Minibinder variants against a GCN5-related N-acetyltransferase

This site on a GCN5-related N-acetyltransferase from Gammaproteobacteria mixes nonpolar side chains with charged ones. A binder has to cover the former without cutting the latter off from water or a polar partner.

Target sequence: MEVFEASVEDAPVILAIQKEAYISEAQLHDDFEIPPLTQTLAELEAEFDKRRIVKIVIDGKIVASGQATLFNSTCQIGRMAVTPELKGKGIGSTLLSELELSFREVNRIELFTGINSTANLTMYSHRGYKPFKQKKLGSTTVVFLEKLL

Starting minibinder, 71 residues: KSPIELAIEIYMELYKMFLEHRNTAFADGIADRIRNKAKENGVSEERIRELEKEAEEYKKEVEERHRREDQ

Structure prediction before any mutation:
């Protein structure tokens, strides 16, 4: 499966995948006010000027998306989402691997997930990510993880 | 509200967004997801009919509005 650059015309479909995929995170944290669920279409459209946004297409349909930006020589990865019907097929791993290569000459990659997202925390740990801080965002505590390259 | 009702509200929001952007095929797909998720989580048939009625009424309103805009 191949990863493509997304364009602003993809935003409505990407937003739909994002919101559907993050329902499980909201359930894990009993918090349906988390940013991936509250982001508006206009807000997502504005992000295309600020960060790399990618998509995975299978059978002519967008099934996954994720984002990366460069800040202080660090690649920051976020908003990774896979359509729930296709979870467990290596799509998330493919997406993460591609986003990790988004920028040249970085020596650190950073991301975060909810503290109750044990599957995500386990997966990131197996990929060499280590937690380095926690932050409360509304009623949800998030764990920031980093990978030193 | 229960977690399933909050999830349904998100799906309804997406349904309405696709209709407003003239993406009726995607909206129809979301409507199918609402029905399937409601059934999987034990939502009553009466409630499901209410959701379908709300969705259909909104669709008719958007289609009429777009028809007037296109004239």
């Amino acid at each position: 499966m191949e990863v493509f650059e997304a364009s602003v015309e993809d935003a409505p479909v990407i937003l739909a995948i994002q919101k559907e995929a993050y329902i499980s995170e909201a359930q894990l944290h009993d918090d349906f006010e988390i940013p991936p669920l509250t982001q508006t279409l206009a807000e997502l459209e504005a992000e295309f000027d600020k960060r790399r946004i990618v998509k995975i297409v299978i059978d002519g349909k967008i099934v996954a998306s994720g984002q990366a930006t460069l800040f202080n020589s660090t690649c920051q990865i976020g908003r990774m989402a896979v359509t729930p019907e296709l979870k467990g097929k290596g799509i998330g791993s493919t997406l993460l691997s591609e986003l990790e290569l988004s920028f040249r000459e970085v020596n650190r990659i950073e991301l975060f997930t909810g503290i109750n997202s044990t599957a995500n925390l386990t997966m990131y740990s197996h990929r060499g990510y280590k937690p380095f801080k926690q932050k409360k965002l509304g009623s949800t505590t998030v764990v920031f993880l980093e990978k030193l390259l | 509200k229960s977690p399933i009702e909050l999830a349904i509200e998100i799906y309804m929001e997406l349904y309405k967004m696709f209709l407003e952007h003239r993406n009726t095929a995607f909206a129809d797909g979301i409507a199918d997801r609402i029905r399937n998720k409601a059934k999987e989580n034990g939502v009553s048939e009466e409630r499901i009919r209410e959701l379908e009625k709300e969705a259909e009424e909104y669709k008719k309103e958007v289609e009429e509005r777009h028809r007037r805009e296109d004239q």

The target's helices present nonpolar P12, V13, L15, A16, I23, L37 and L41 alongside K19, E20 and Q27, while its loops supply D30, F32 and E85. All structures and binding outcomes here are computed, not measured. Each round edits the best design so far, and edits carry forward only where stated.

Round 1. P3->K in the binder's first helix accompanies R67->K in its third. The starting design has no reliable pose, so the old contacts are unknown. The pair is computed to be strongly favorable, and both edits carry forward. Binder K3 hydrogen-bonds to the backbone of target Q27 and lies against D30 and F32, while binder K67 makes no lasting contact. Lysine plausibly suits the acidic loop, but neither edit is isolated.

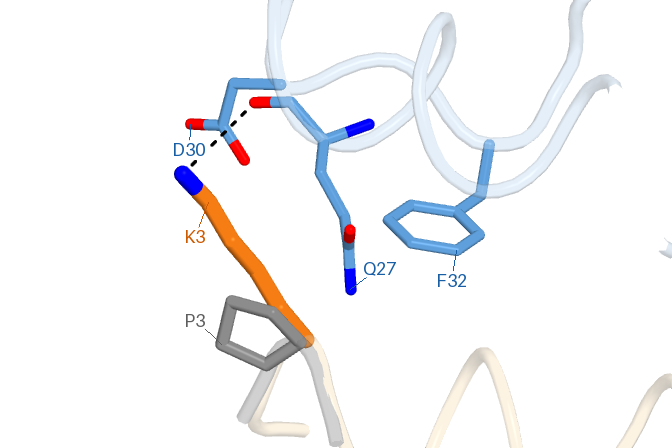
P3->K beside target Q27, D30 and F32, with the old side chain gray, the new one orange and target residues blue. Dashes in these pictures mark polar contacts in a single prediction; the discussion ignores those that don't recur across predictions.

Round 2. M17->F replaces a first-helix methionine touching target P12 and L41. The edit is expected to reduce affinity greatly. The ring meets target P12, V13 and A16, the pose shifts, and binder K3 loses its hydrogen bond. A rigid ring probably cannot fit where the flexible chain does.

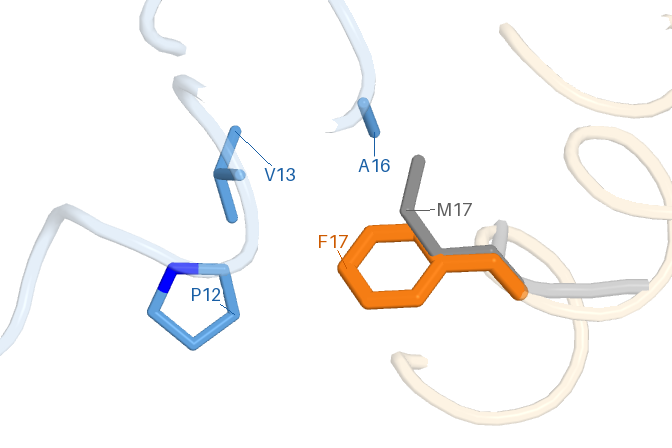
M17->F with target P12, V13 and A16, the old binder overlaid on the new pose.

Round 3. K3->P changes the lysine at target Q27, D30 and F32, and K37->F changes a second-helix residue without steady contacts. Together they are computed to be unfavorable. Proline reaches only target F32 and binder F37 stays uninvolved, so the missing polar contact is a plausible cause.

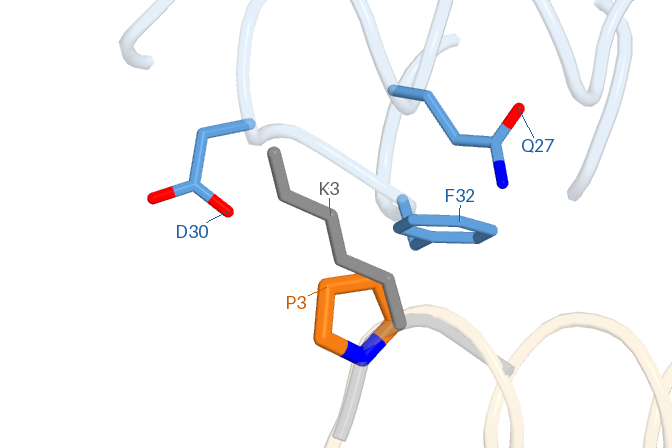
K3->P near target Q27, D30 and F32.

Round 4. In the first helix, E13->F replaces a salt-bridge partner of target K19, and L14->Y a leucine resting on target A16 and K19. The pair is expected to reduce affinity sharply. No reliable pose emerges, and either lost charge pairing or aromatic crowding could be responsible.

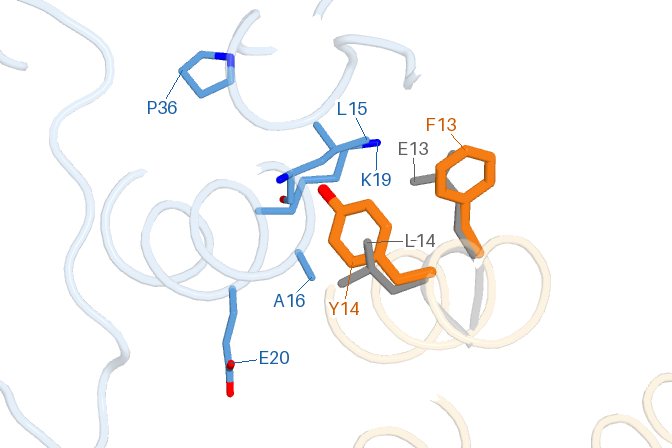
E13->F and L14->Y overlaid on the earlier pose, with target L15, A16, K19 and E20.

Round 5. A7->W and Y11->N alter first-helix residues touching target I23; the tyrosine also contacts and hydrogen-bonds to target E20. This combination is computed to be highly unfavorable, leaving the binder's placement uncertain. Tryptophan may be too large, or asparagine too short to reach the carboxylate.

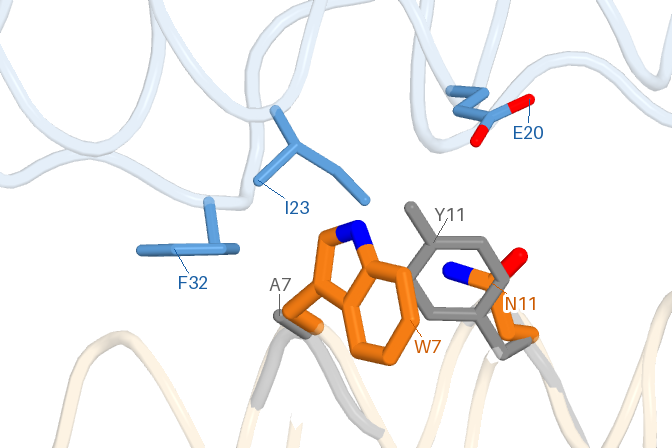
A7->W and Y11->N on the earlier pose, near target E20, I23 and F32.

Round 6. E13->R reverses the charge paired with target K19. The edit is expected to reduce affinity substantially. The model finds no dependable complex, perhaps because arginine and lysine repel each other.

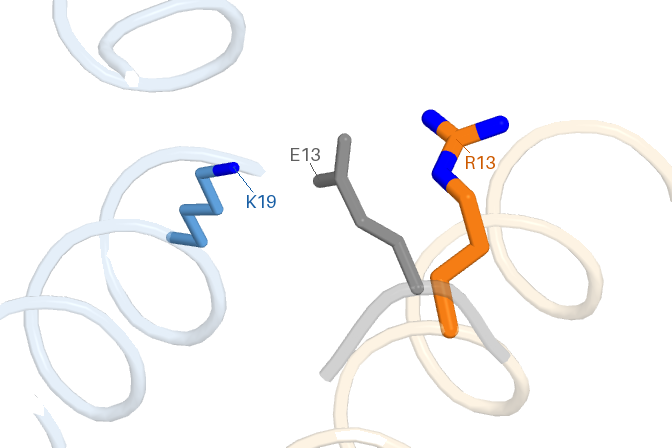
E13->R beside target K19.

Round 7. I10->G removes a first-helix side chain nestled among target K19, I23, F32 and L37. Its removal is computed to be strongly unfavorable, and the pose becomes uncertain. Glycine likely leaves a cavity and may also loosen the helix.

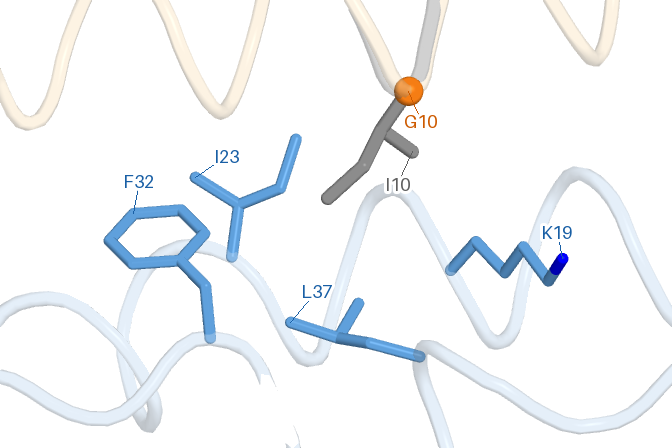
I10->G on the earlier pose, among target K19, I23, F32 and L37.

Round 8. L6->Y changes a first-helix contact with target F32, while R33->N replaces a second-helix arginine salt-bridged to target E20 and E85. The edits are expected to reduce affinity greatly. Tyrosine still meets target F32, but asparagine only grazes target E20, and binder Y11 loses its hydrogen bond. The broken polar network may explain this, though the tyrosine edit could contribute.

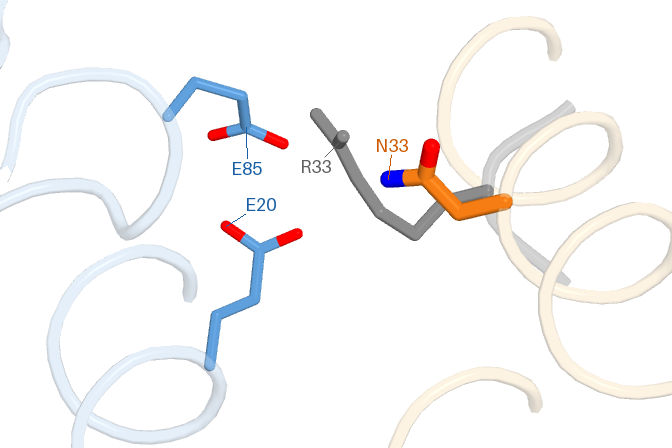
R33->N with target E20 and E85.

Round 9. I10->W puts an indole where isoleucine meets target K19, I23, F32 and L37. The change is computed to be very unfavorable. No trustworthy pose remains, which suggests the space cannot hold so large a ring.

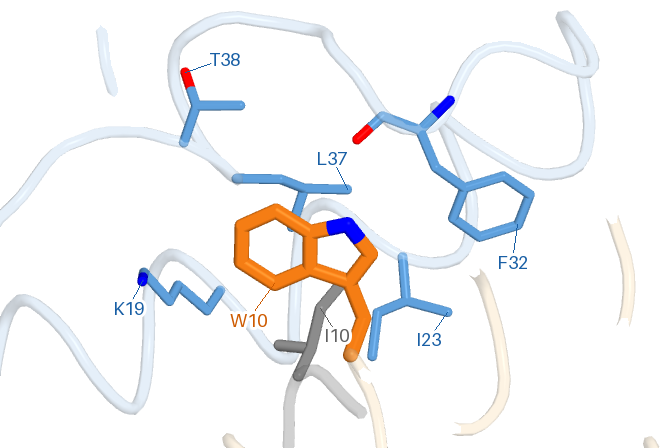
I10->W among target K19, I23, F32, L37 and T38.

Round 10. A7->F enlarges the alanine against target I23, and I10->L reshapes its neighbor at target K19, I23, F32 and L37. Jointly they are expected to reduce affinity by a wide margin, with no settled pose. The ring's bulk and the moved branch are both possible causes.

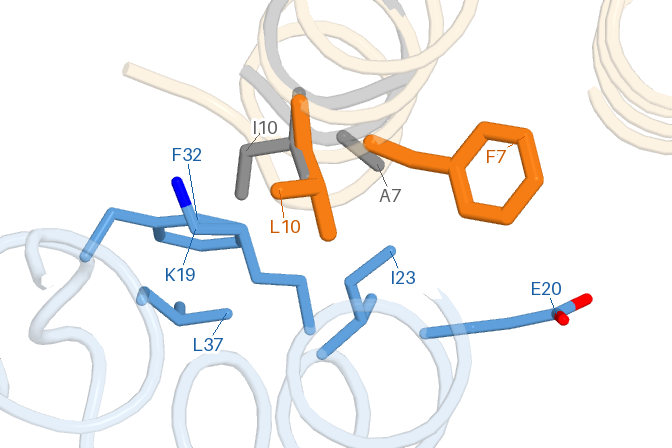
A7->F and I10->L on the earlier pose, with target K19, E20, I23, F32 and L37.

Round 11. H21->M replaces a first-helix contact with target L41, and R33->H the partner of target E20 and E85. The result is computed to be strongly unfavorable, and the binder cannot be placed reliably. Shorter, mostly neutral histidine probably substitutes poorly for arginine, although the edits' effects cannot be separated.

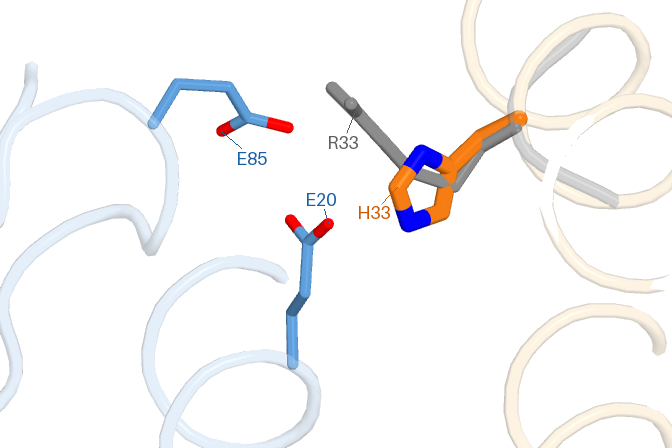
R33->H on the earlier pose, beside target E20 and E85.

Round 12. I10->M offers an unbranched chain to target K19, I23, F32 and L37 in place of isoleucine. The swap is expected to reduce affinity steeply and yields no dependable pose. Taken with glycine and tryptophan, it suggests that shape matters here as well as hydrophobicity.

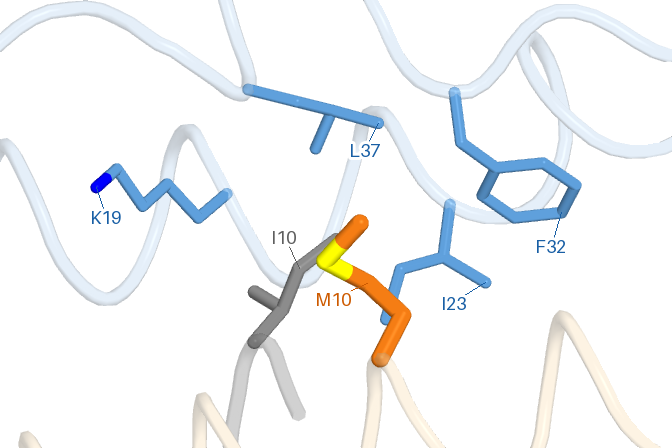
I10->M among target K19, I23, F32 and L37.

Round 13. K3->E reverses the charge of the residue at target Q27, D30 and F32. It is computed to be highly unfavorable, leaving the complex ill defined. Glutamate's side chain cannot donate a hydrogen bond and probably repels target D30.

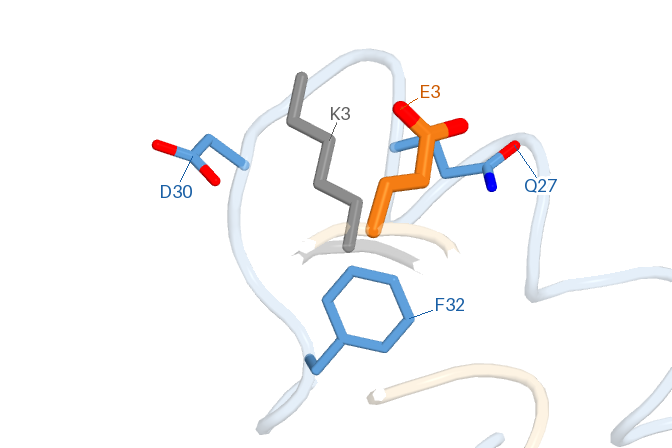
K3->E on the earlier pose, near target Q27, D30 and F32.

Round 14. F18->V shrinks a first-helix residue covering target P12, V13 and A16, and F26->Y adds a hydroxyl to a second-helix ring on target V13. The pair is expected to reduce affinity. Valine only brushes target P12 and A16, while tyrosine reaches target V13, A16 and I17. Binder Y11 loses its hydrogen bond. Valine may be too short, but its effect is not isolated.

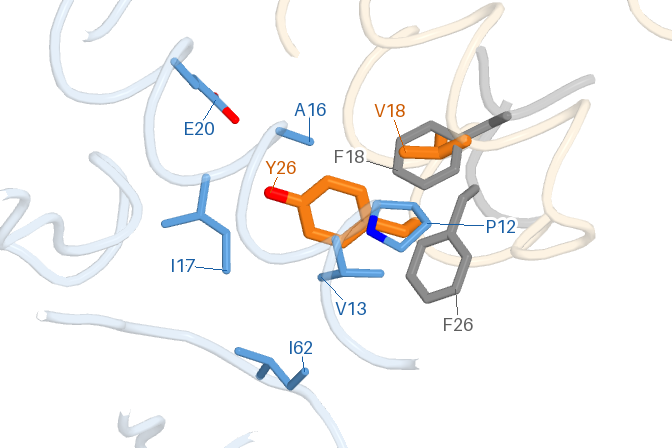
F18->V and F26->Y with target P12, V13, A16 and I17.

Round 15. L6->F makes the leucine beside target F32 aromatic. The edit is computed to be unfavorable. The ring spreads over target I23, F32 and L37, but binder K3 loses its hold on target Q27, D30 and F32. The added packing apparently displaces something more valuable.

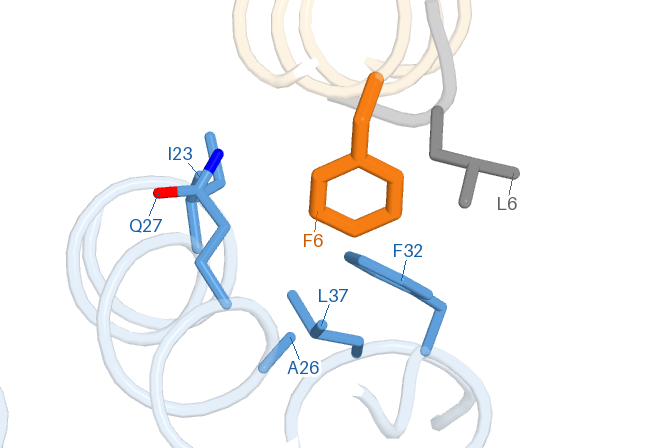
L6->F near target I23, Q27, F32 and L37.

Round 16. R33->V puts a small nonpolar residue in place of the arginine bridging target E20 and E85. This edit is expected to reduce affinity greatly, and no reliable pose is found. Made alone, it supports the inference that these carboxylates need a long, positive partner.

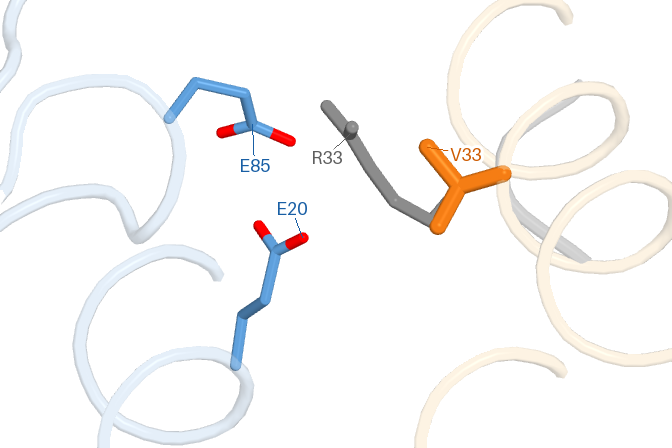
R33->V on the earlier pose, with target E20 and E85.

Round 17. F18->W enlarges the ring over target P12, V13 and A16, while F26->E charges the position touching target V13. The combination is computed to be unfavorable. Tryptophan keeps target V13 and A16, and glutamate forms a salt bridge with target K61, but binder A7 and I10 lose contacts. The new pairing seemingly does not repay the disturbed packing.

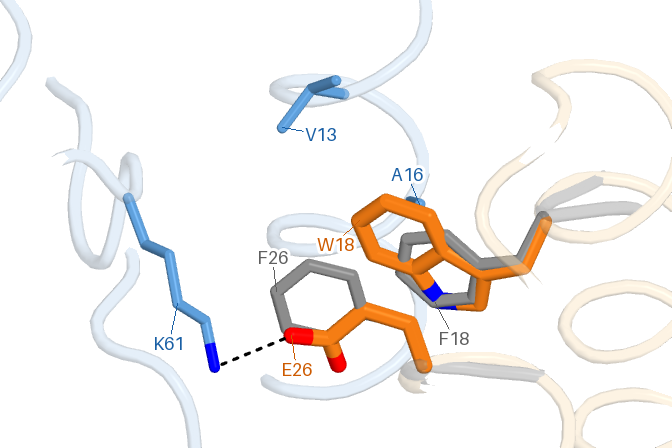
F18->W and F26->E with target V13, A16 and K61, the old binder overlaid on the new pose.

Round 18. F18->L exchanges the ring on target P12, V13 and A16 for an aliphatic chain. The edit is expected to enhance affinity and carries forward. Leucine keeps those partners, and binder M17, N23 and R33 gain packing against target L15, V13 and E85, respectively, while binder I10 leaves target K19. The smaller side chain may let its neighbors settle closer.

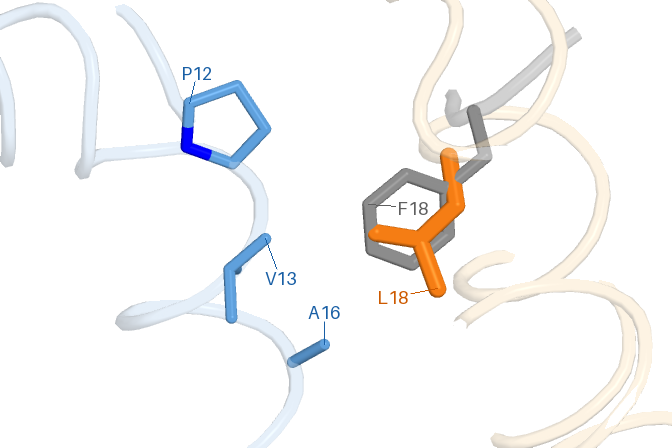
F18->L against target P12, V13 and A16.

Round 19. E13->W changes a glutamate with no steady contact in the best design so far, and L18->M replaces the leucine on target P12, V13 and A16. The pair is computed to be strongly unfavorable. Tryptophan meets target L15 and K19, and methionine retains leucine's partners, yet binder K3, A7 and H21 lose packing. Added bulk mid-helix may unseat both ends, though either edit could be responsible.

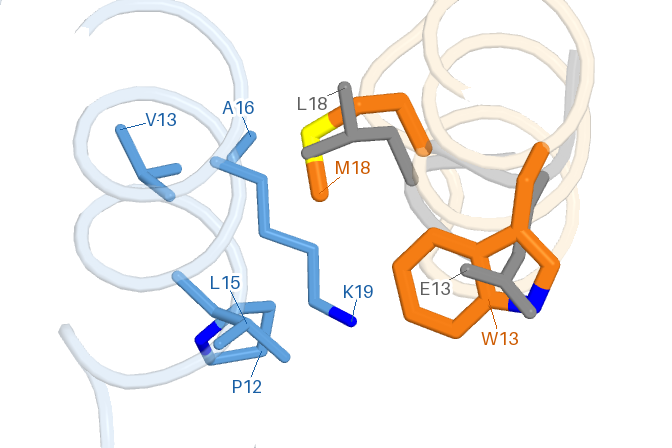
E13->W and L18->M with target P12, V13, L15, A16 and K19.

The top-ranked design carries P3->K, R67->K and F18->L, and is computed to be far more favorable than the start, with a confidently predicted interface.

Final sequence: KSKIELAIEIYMELYKMLLEHRNTAFADGIADRIRNKAKENGVSEERIRELEKEAEEYKKEVEERHKREDQ

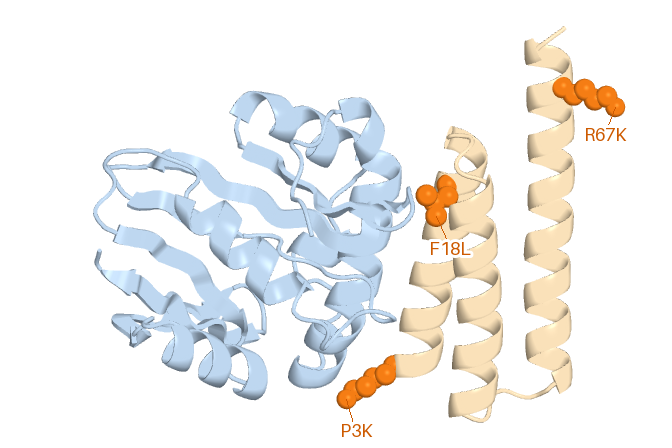
The final complex, with the target pale blue, the binder pale orange and side chains that differ from the start as orange spheres.

The predictions favor a first helix with closely sized nonpolar side chains. Binder I10 sits against target I23, F32 and L37, flanked by binder L6 and small A7. Farther along, binder L14, flexible M17, medium-sized L18 and H21 cover the surface around target P12, A16 and L41, while binder N23 and F26 meet target V13.

The favored polar partners are a lysine at binder position 3 for target Q27 and D30, a tyrosine at position 11 for target E20, and an arginine at position 33 for target E20 and E85. Evidence is firmest at binder positions 3, 6, 10, 13, 17, 18 and 33, each of which is edited alone. The predictions argue against reversing the charge at 3 or 13, shortening the arginine at 33, replacing the isoleucine at 10, and adding aromatic bulk along the first helix, where new contacts tend to cost existing ones.